The starting design was a nanobody modelled against a FeoA-like domain protein from Nostocales, with its CDR2 lying along a strand of the target and reaching across to a neighbouring helix. All structures here were computed, and every statement about binding is a prediction drawn from them, not a measurement.

Target sequence: MFTPFTIMGCSLELMKAGDCGIVTVCQSQDEIIRKKLILMGIKTGNTITVEQQFPTFVIKCGSLSMTIDREIARAIYVRVIDG

Starting nanobody: EVQLVESGGGVVQPGGSLRLSCAASGFSISDYQMYWYRQAAGIERELIASILDPNLIVYVDSVKGRFTISRDNSENTMYLQMNSLRAEDTGLYYCAAAHEDTPVTSLEDFDYWGQGTLVTVSS

Co-folded model of the target and the binder:
């Protein structure tokens, strides 16, 4: 049985351009943000690369490139992986 | 009556540009997720780009940096600016709309489809 903190990672918001990570959890207390996360289709186990932090976050997931705001990036948790 | 009408397609050389429009009538696009799909001959429609809300824009990797999706709610119209066009971009371009509360997982989830506008990229 795994402890919760071994599957936690850092918020995507804290990643820099070029960083890559595997999604551990998407969560938010804001119902609007949770709905947007569902629409994006990002799930635990997906690999995300941060392509740009400014002026907006741009991430790559599979064959898709997504422009997201900071509140959404804050809601996505990843385990950063070495490149 | 509800309609989505695409326009702006045409014949263009590789490296050229086109701007597609998707004009909506009978509903307000401000309440909708708006999508562009492309269908090349002999294959299924494929996602190109979507604008789910002003802060949530998705592109397939093959068009990122070349295509820009946008919308103007006051004109009830969505746009696709296509730059640096390639032969592989040839196809019918469709716009589609799904209500903002609908998770889209298949082509059947869309409330409305346009009839398509043809883009041909040839030398």
């Amino acid at each position: 049985m795994f402890t919760p903190f071994t599957i936690m990672g850092c918020s995507l918001e804290l990643m820099k351009a070029g960083d890559c990570g595997i999604v551990t959890v998407c969560q938010s207390q804001d119902e609007i943000i949770r709905k947007k996360l569902i629409l994006m289709g990002i799930k635990t186990g997906n690999t995300i690369t941060v392509e740009q932090q400014f002026p907006t976050f741009v991430i790559k997931c599979g064959s898709l490139s997504m422009t997201i705001d900071r509140e959404i990036a804050r809601a996505i948790y990843v385990r950063v992986i070495d490149g | 009556e509800v309609q989505l009408v695409e326009s702006g397609g045409g014949v263009v050389q590789p490296g050229g540009s086109l701007r597609l429009s998707c004009a909506a009538s009978g509903f307000s696009i401000s309440d909708y997720q708006m999508y562009w799909y492309r269908q090349a001959a002999g294959i299924e429609r494929e996602l190109i780009a979507s604008i789910l809300d002003p802060n949530l824009i998705v592109y397939v990797d093959s068009v990122k940096g070349r295509f820009t999706i946008s919308r103007d709610n006051s004109e009830n119209t969505m746009y696709l600016q296509m730059n640096s066009l390639r032969a592989e971009d040839t196809g019918l371009y469709y716009c589609a709309a799904a209500h903002e509360d609908t998770p889209v997982t298949s082509l059947e989830d869309f409330d409305y489809w346009g009839q398509g506008t043809l883009v041909t990229v040839s030398s």

Residues are numbered sequentially along each chain, not by an antibody scheme. The binder's Ile57, Tyr59 and Asp61 formed main-chain hydrogen bonds with the target's Thr67, Ser65 and Ser63, respectively. At the helix, binder Gln33 and Leu52 rested against target Leu39, and binder Leu56 against target Met40. Salt bridges joined the binder's Asp53, Asp61, Lys64 and Asp101 to the target's Lys36, Lys60, Glu51 and Lys35, in that order. Each step made one swap in the incumbent, the best binder up to that point.

## Step 1: Leucine at 57

With leucine in place of Ile57 in CDR2, predicted binding was about the same, and the starting design remained the incumbent. Both residues made the main-chain hydrogen bond to target Thr67, which does not directly involve the side chain.

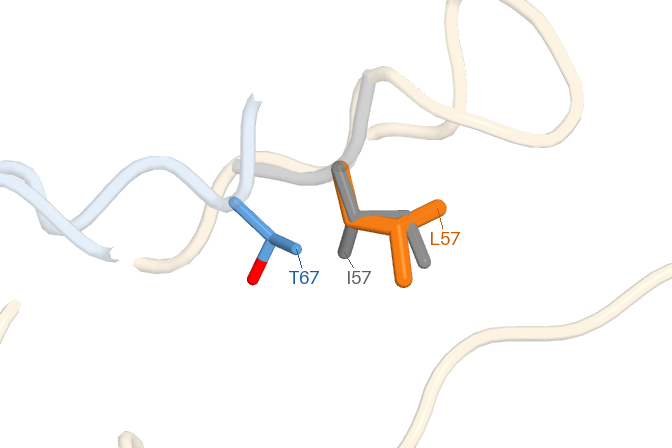
Leucine (orange) in place of the binder's Ile57 (gray), with target Thr67 in blue. The close-ups each come from a single predicted structure, whose polar contacts are dashed; some don't hold up in repeat predictions, and the text doesn't count them.

## Step 2: Methionine at 103

Methionine in place of Pro103 in CDR3 was predicted to weaken binding. The proline had only grazed target Ile38 and Leu39, and the variant could not be placed reliably on the target. Proline restricts the backbone, so its value may have lain in shaping the loop.

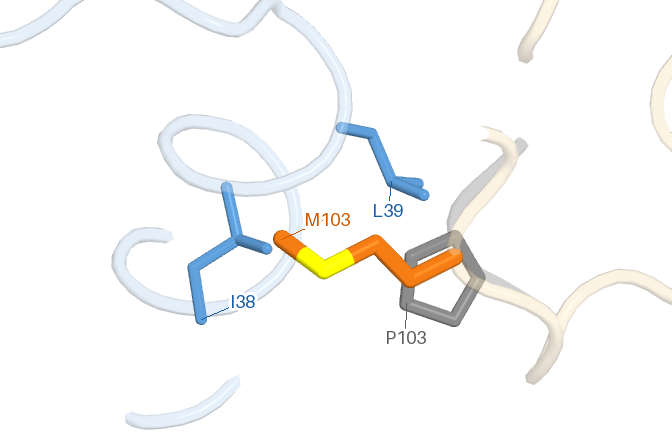
Methionine in place of Pro103, with target Ile38 and Leu39.

## Step 3: Valine at 57

A variant with valine in place of Ile57 was predicted to bind more weakly. Isoleucine had paired its backbone with target Thr67, whereas the valine design had no dependable pose. Since leucine had been tolerated, side-chain size may have mattered more than branching.

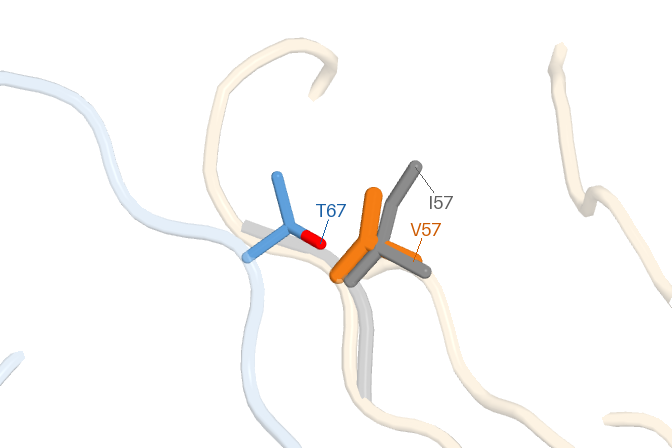
Valine in place of Ile57, with target Thr67.

## Step 4: Isoleucine at 58

Isoleucine in place of the binder's Val58 left predicted binding essentially unchanged and was not kept. Either side chain lay against Leu64 and Met66 on the target strand. A like-charge approach between binder Asp61 and target Glu51 disappeared, without evident benefit.

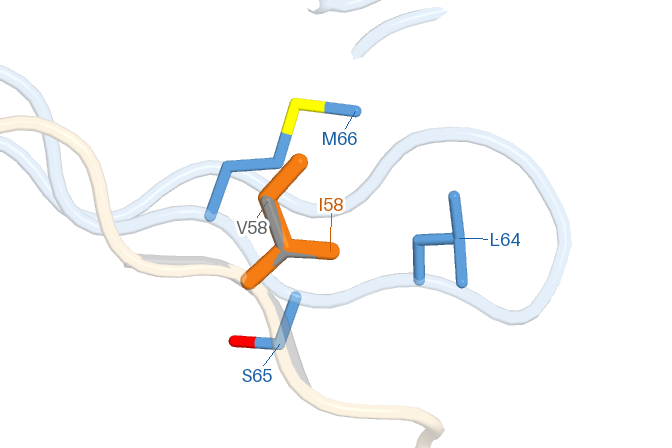
Isoleucine in place of the binder's Val58, with target Leu64, Ser65 and Met66.

## Step 5: Tryptophan at 103

With tryptophan in place of Pro103, the nanobody was predicted to bind far more weakly. Proline's light touch on target Ile38 and Leu39 gave way to a complex too uncertain to interpret. The bulky indole may have added crowding to the loss of backbone restraint.

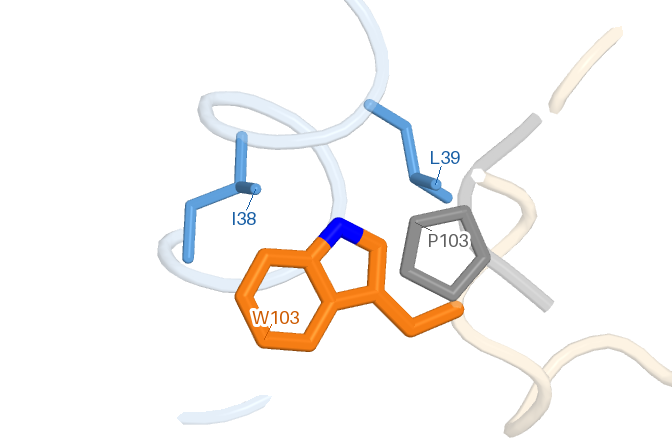
Tryptophan in place of Pro103, with target Ile38 and Leu39.

## Step 6: Isoleucine at 56

Isoleucine in place of Leu56 in CDR2 gave a design predicted to bind more tightly, and it became the incumbent. Leucine had contacted only target Met40, while isoleucine also reached target Lys36 and Ile72. Elsewhere, binder Leu52 gained contact with Met40, and binder Lys64 gained a hydrogen bond to target Ser65. The two isomers are alike in size and hydrophobicity, so the gain probably came from shape: branching nearer the backbone seems to have suited the surface around Met40.

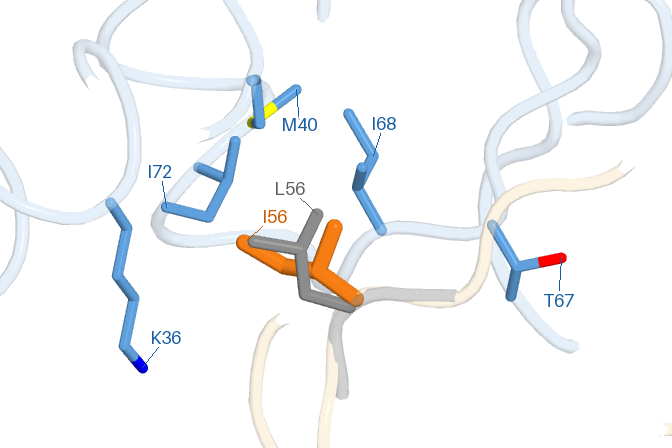
Isoleucine in place of Leu56, with target Lys36, Met40, Thr67, Ile68 and Ile72.

## Step 7: Leucine at 57, beside Ile56

Leucine in place of Ile57, tried on the new incumbent, again made little difference to predicted binding and was not adopted. The backbone bond to target Thr67 persisted, so the change next door had apparently not altered this position's tolerance.

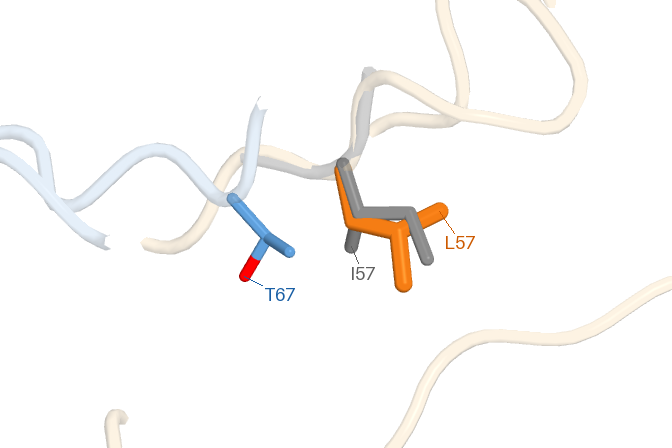
Leucine in place of Ile57, with target Thr67.

## Step 8: Valine at 103

Valine in place of Pro103 led to weaker predicted binding. In the incumbent, proline now sat against target Ile38, whereas valine merely brushed Ile38 and Leu39. A small nonpolar side chain was evidently not enough, which again suggested a role for the ring.

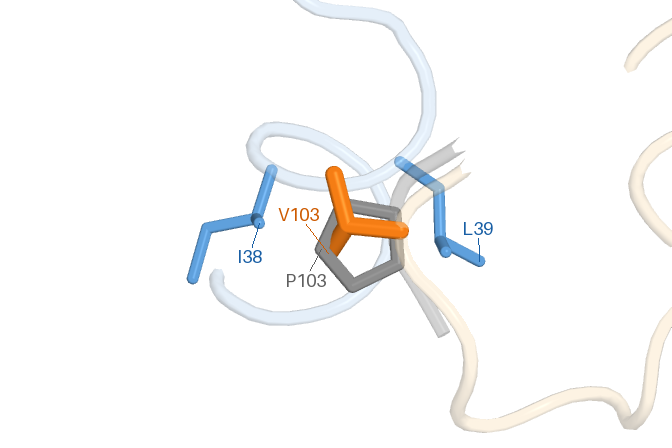
Valine in place of Pro103, with target Ile38 and Leu39.

## Step 9: Isoleucine at 101

The design with isoleucine in place of Asp101 in CDR3 was predicted to bind more weakly. The aspartate was by now only in marginal contact with target Lys35, and isoleucine traded this for a faint touch on target Leu39. Opposite charges attract even without close contact, which may explain the cost of removing the acid.

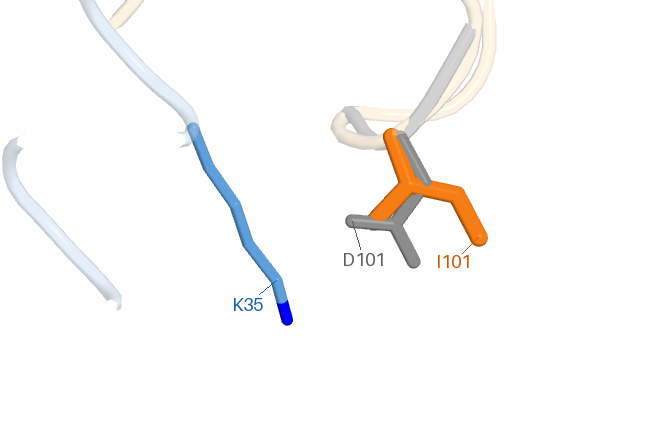
Isoleucine in place of Asp101, with target Lys35.

## Step 10: Threonine at 52

Threonine in place of Leu52 in CDR2 was predicted to weaken binding greatly. Leucine had covered Leu39 and Met40 on the target helix, and without it no trustworthy arrangement emerged. Shorter and more polar, threonine was probably a poor cover for this hydrophobic patch.

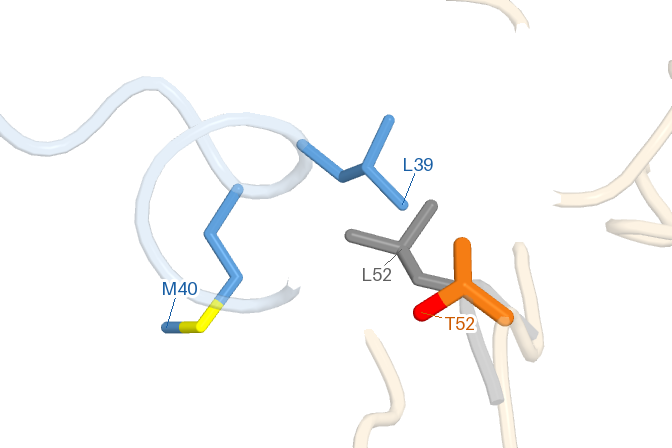
Threonine in place of Leu52, with target Leu39 and Met40.

## Step 11: Serine at 33

With serine in place of Gln33 in CDR1, binding was predicted to be weaker. Glutamine had leaned on target Leu39, while serine kept no lasting contact with the target, presumably because it was too short.

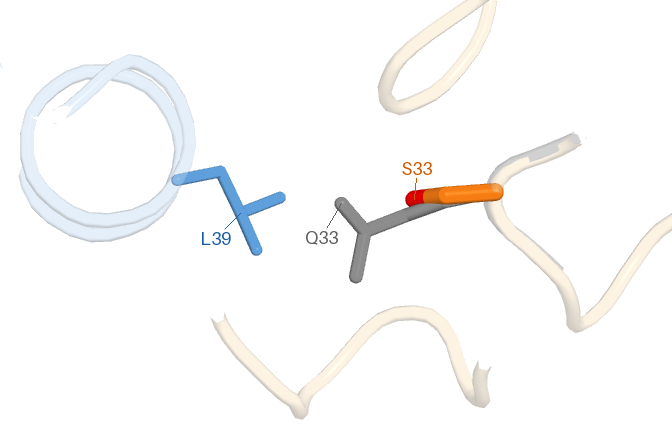
Serine in place of Gln33, with target Leu39.

## Step 12: Serine at 57

Serine in place of Ile57 produced a nanobody predicted to bind more weakly. The main-chain bond to target Thr67 survived, though binder Lys64 lost its hydrogen bond to target Ser65. Together with the valine and leucine results, this suggested that a larger aliphatic side chain helps to support the paired strand.

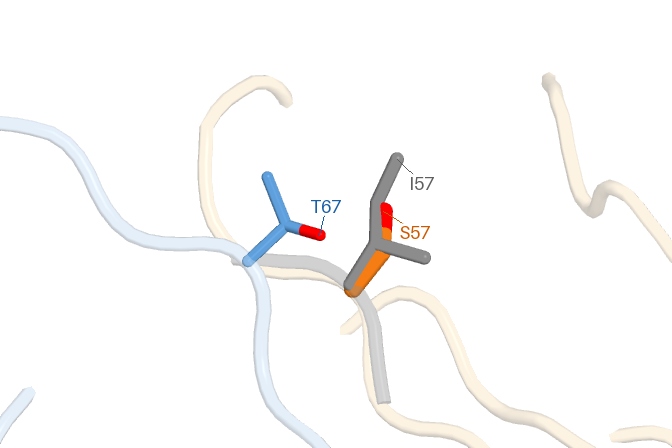
Serine in place of Ile57, with target Thr67.

## Step 13: Glycine at 108

Glycine in place of Glu108 in CDR3 was predicted to bind about as well, and the incumbent stayed. Neither residue engaged the target consistently. The hydrogen bond from binder Lys64 to target Ser65 was lost here too, so it probably contributed little.

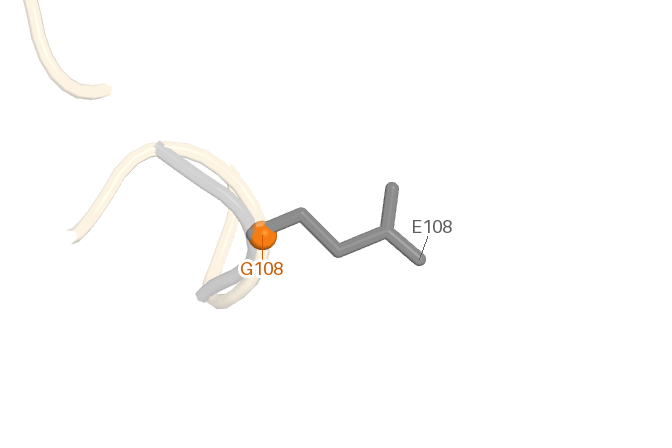
Glycine in place of Glu108, with no target residue near enough to draw.

## Step 14: Glutamate at 101

Glutamate in place of Asp101 left predicted binding about level and was not carried forward. The longer acid turned a glancing contact with target Lys35 into a salt bridge, while binder Lys64 lost its hydrogen bond to target Ser65. Set beside the isoleucine result, this implied that charge mattered more than reach.

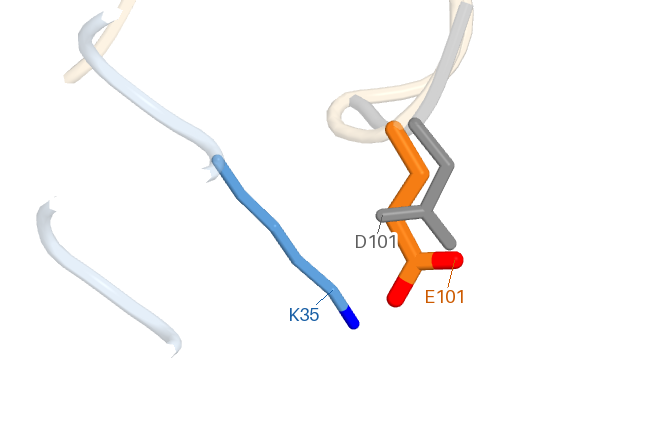
Glutamate in place of Asp101, with target Lys35.

## Step 15: Histidine at 103

With histidine in place of Pro103, the design was predicted to bind more weakly. Histidine preserved the contact with target Ile38, binder Val60 newly met target Leu64, and binder Lys64 lost its hydrogen bond to target Ser65. These contacts do not readily explain the decline, though a loss of loop rigidity would fit every swap at this position.

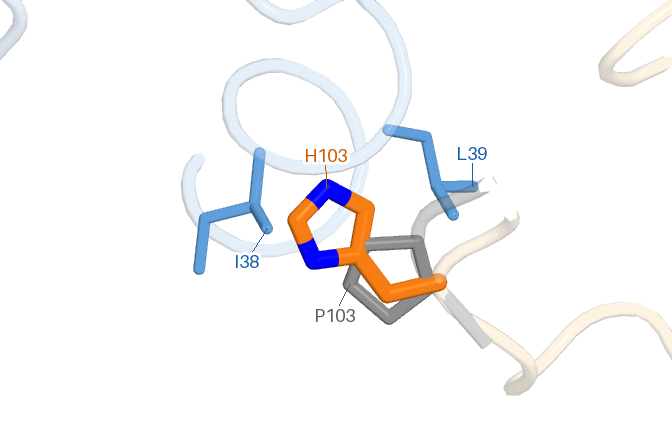
Histidine in place of Pro103, with target Ile38 and Leu39.

## Step 16: Methionine at 100

Methionine in place of Glu100 in CDR3 weakened predicted binding. Both side chains only skimmed target Leu39, so the more hydrophobic one gained no packing. The contacts leave the loss unexplained.

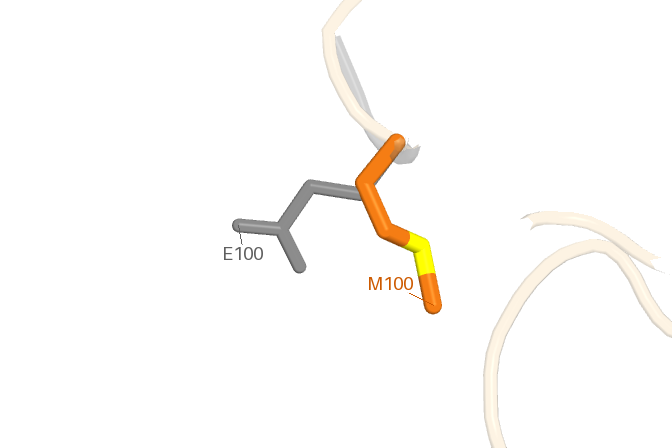
Methionine in place of Glu100, with no target residue near enough to draw.

## Step 17: Methionine at 33

A nanobody with methionine in place of Gln33 was predicted to bind more weakly. Methionine lay against target Leu39 just as glutamine had, so reach alone did not suffice. The amide may have mattered as well, although no contact showed how.

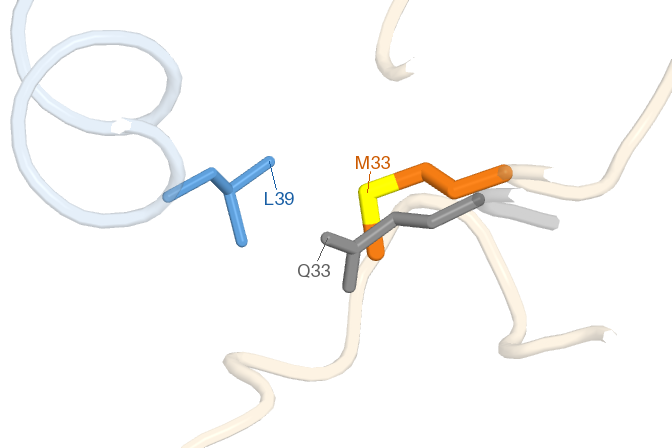
Methionine in place of Gln33, with target Leu39.

## Step 18: Tryptophan at 59

With tryptophan in place of Tyr59 in CDR2, the design was predicted to bind more tightly and became the incumbent. Tyrosine had contributed a main-chain hydrogen bond to target Ser65. Tryptophan kept it and also settled against the target's Val58, Ser65, Met66 and Thr67. Binder Ile57 gained a further hydrogen bond to Thr67, while binder Lys64 lost both its hydrogen bond and its packing with Ser65. The broader indole probably covered strand surface that tyrosine had left unused.

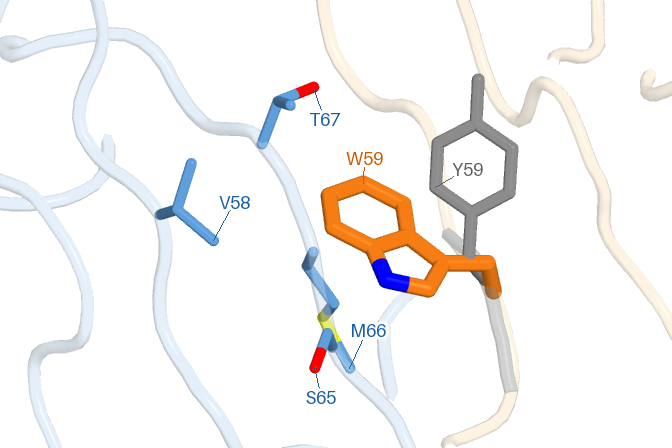
Tryptophan in place of Tyr59, with target Val58, Ser65, Met66 and Thr67.

## The resulting design

The best design carried isoleucine in place of Leu56 and tryptophan in place of Tyr59. It was predicted to bind far more tightly than the start, and its interface was modelled with confidence.

Final nanobody: EVQLVESGGGVVQPGGSLRLSCAASGFSISDYQMYWYRQAAGIERELIASILDPNIIVWVDSVKGRFTISRDNSENTMYLQMNSLRAEDTGLYYCAAAHEDTPVTSLEDFDYWGQGTLVTVSS

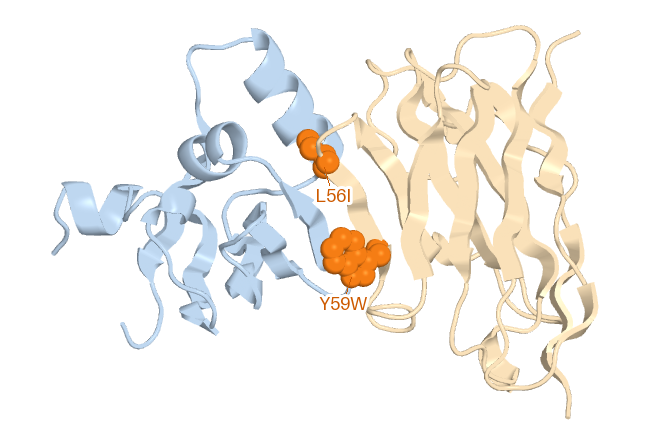
The whole final complex, with the target in pale blue, the binder in pale orange and the side chains that differ from the start as orange spheres.

## What the target wanted

The predictions favored a binder whose CDR2 paired with the target strand while covering the adjacent helix. Along the strand, binder positions 57 and 59 supplied backbone hydrogen bonds, and did best with isoleucine or leucine at 57 and tryptophan at 59. Valine or isoleucine served between them. At the helix, binder Leu52 and Ile56 together covered target Leu39 and Met40, with binder Gln33 and Pro103 alongside.

Around this core, the preferred model set acids at binder positions 53, 61 and 101 against target lysines, and binder Lys64 against target Glu51. Of these positions only 101 was varied, and either acid served there.

The predictions disfavored smaller or more polar residues at 52 and 57, hydrophobic replacements for the acids at 100 and 101, and every tested substitute for Gln33 or Pro103. Both gains came from swaps that kept a residue's chemical class and changed its shape to meet more of the target.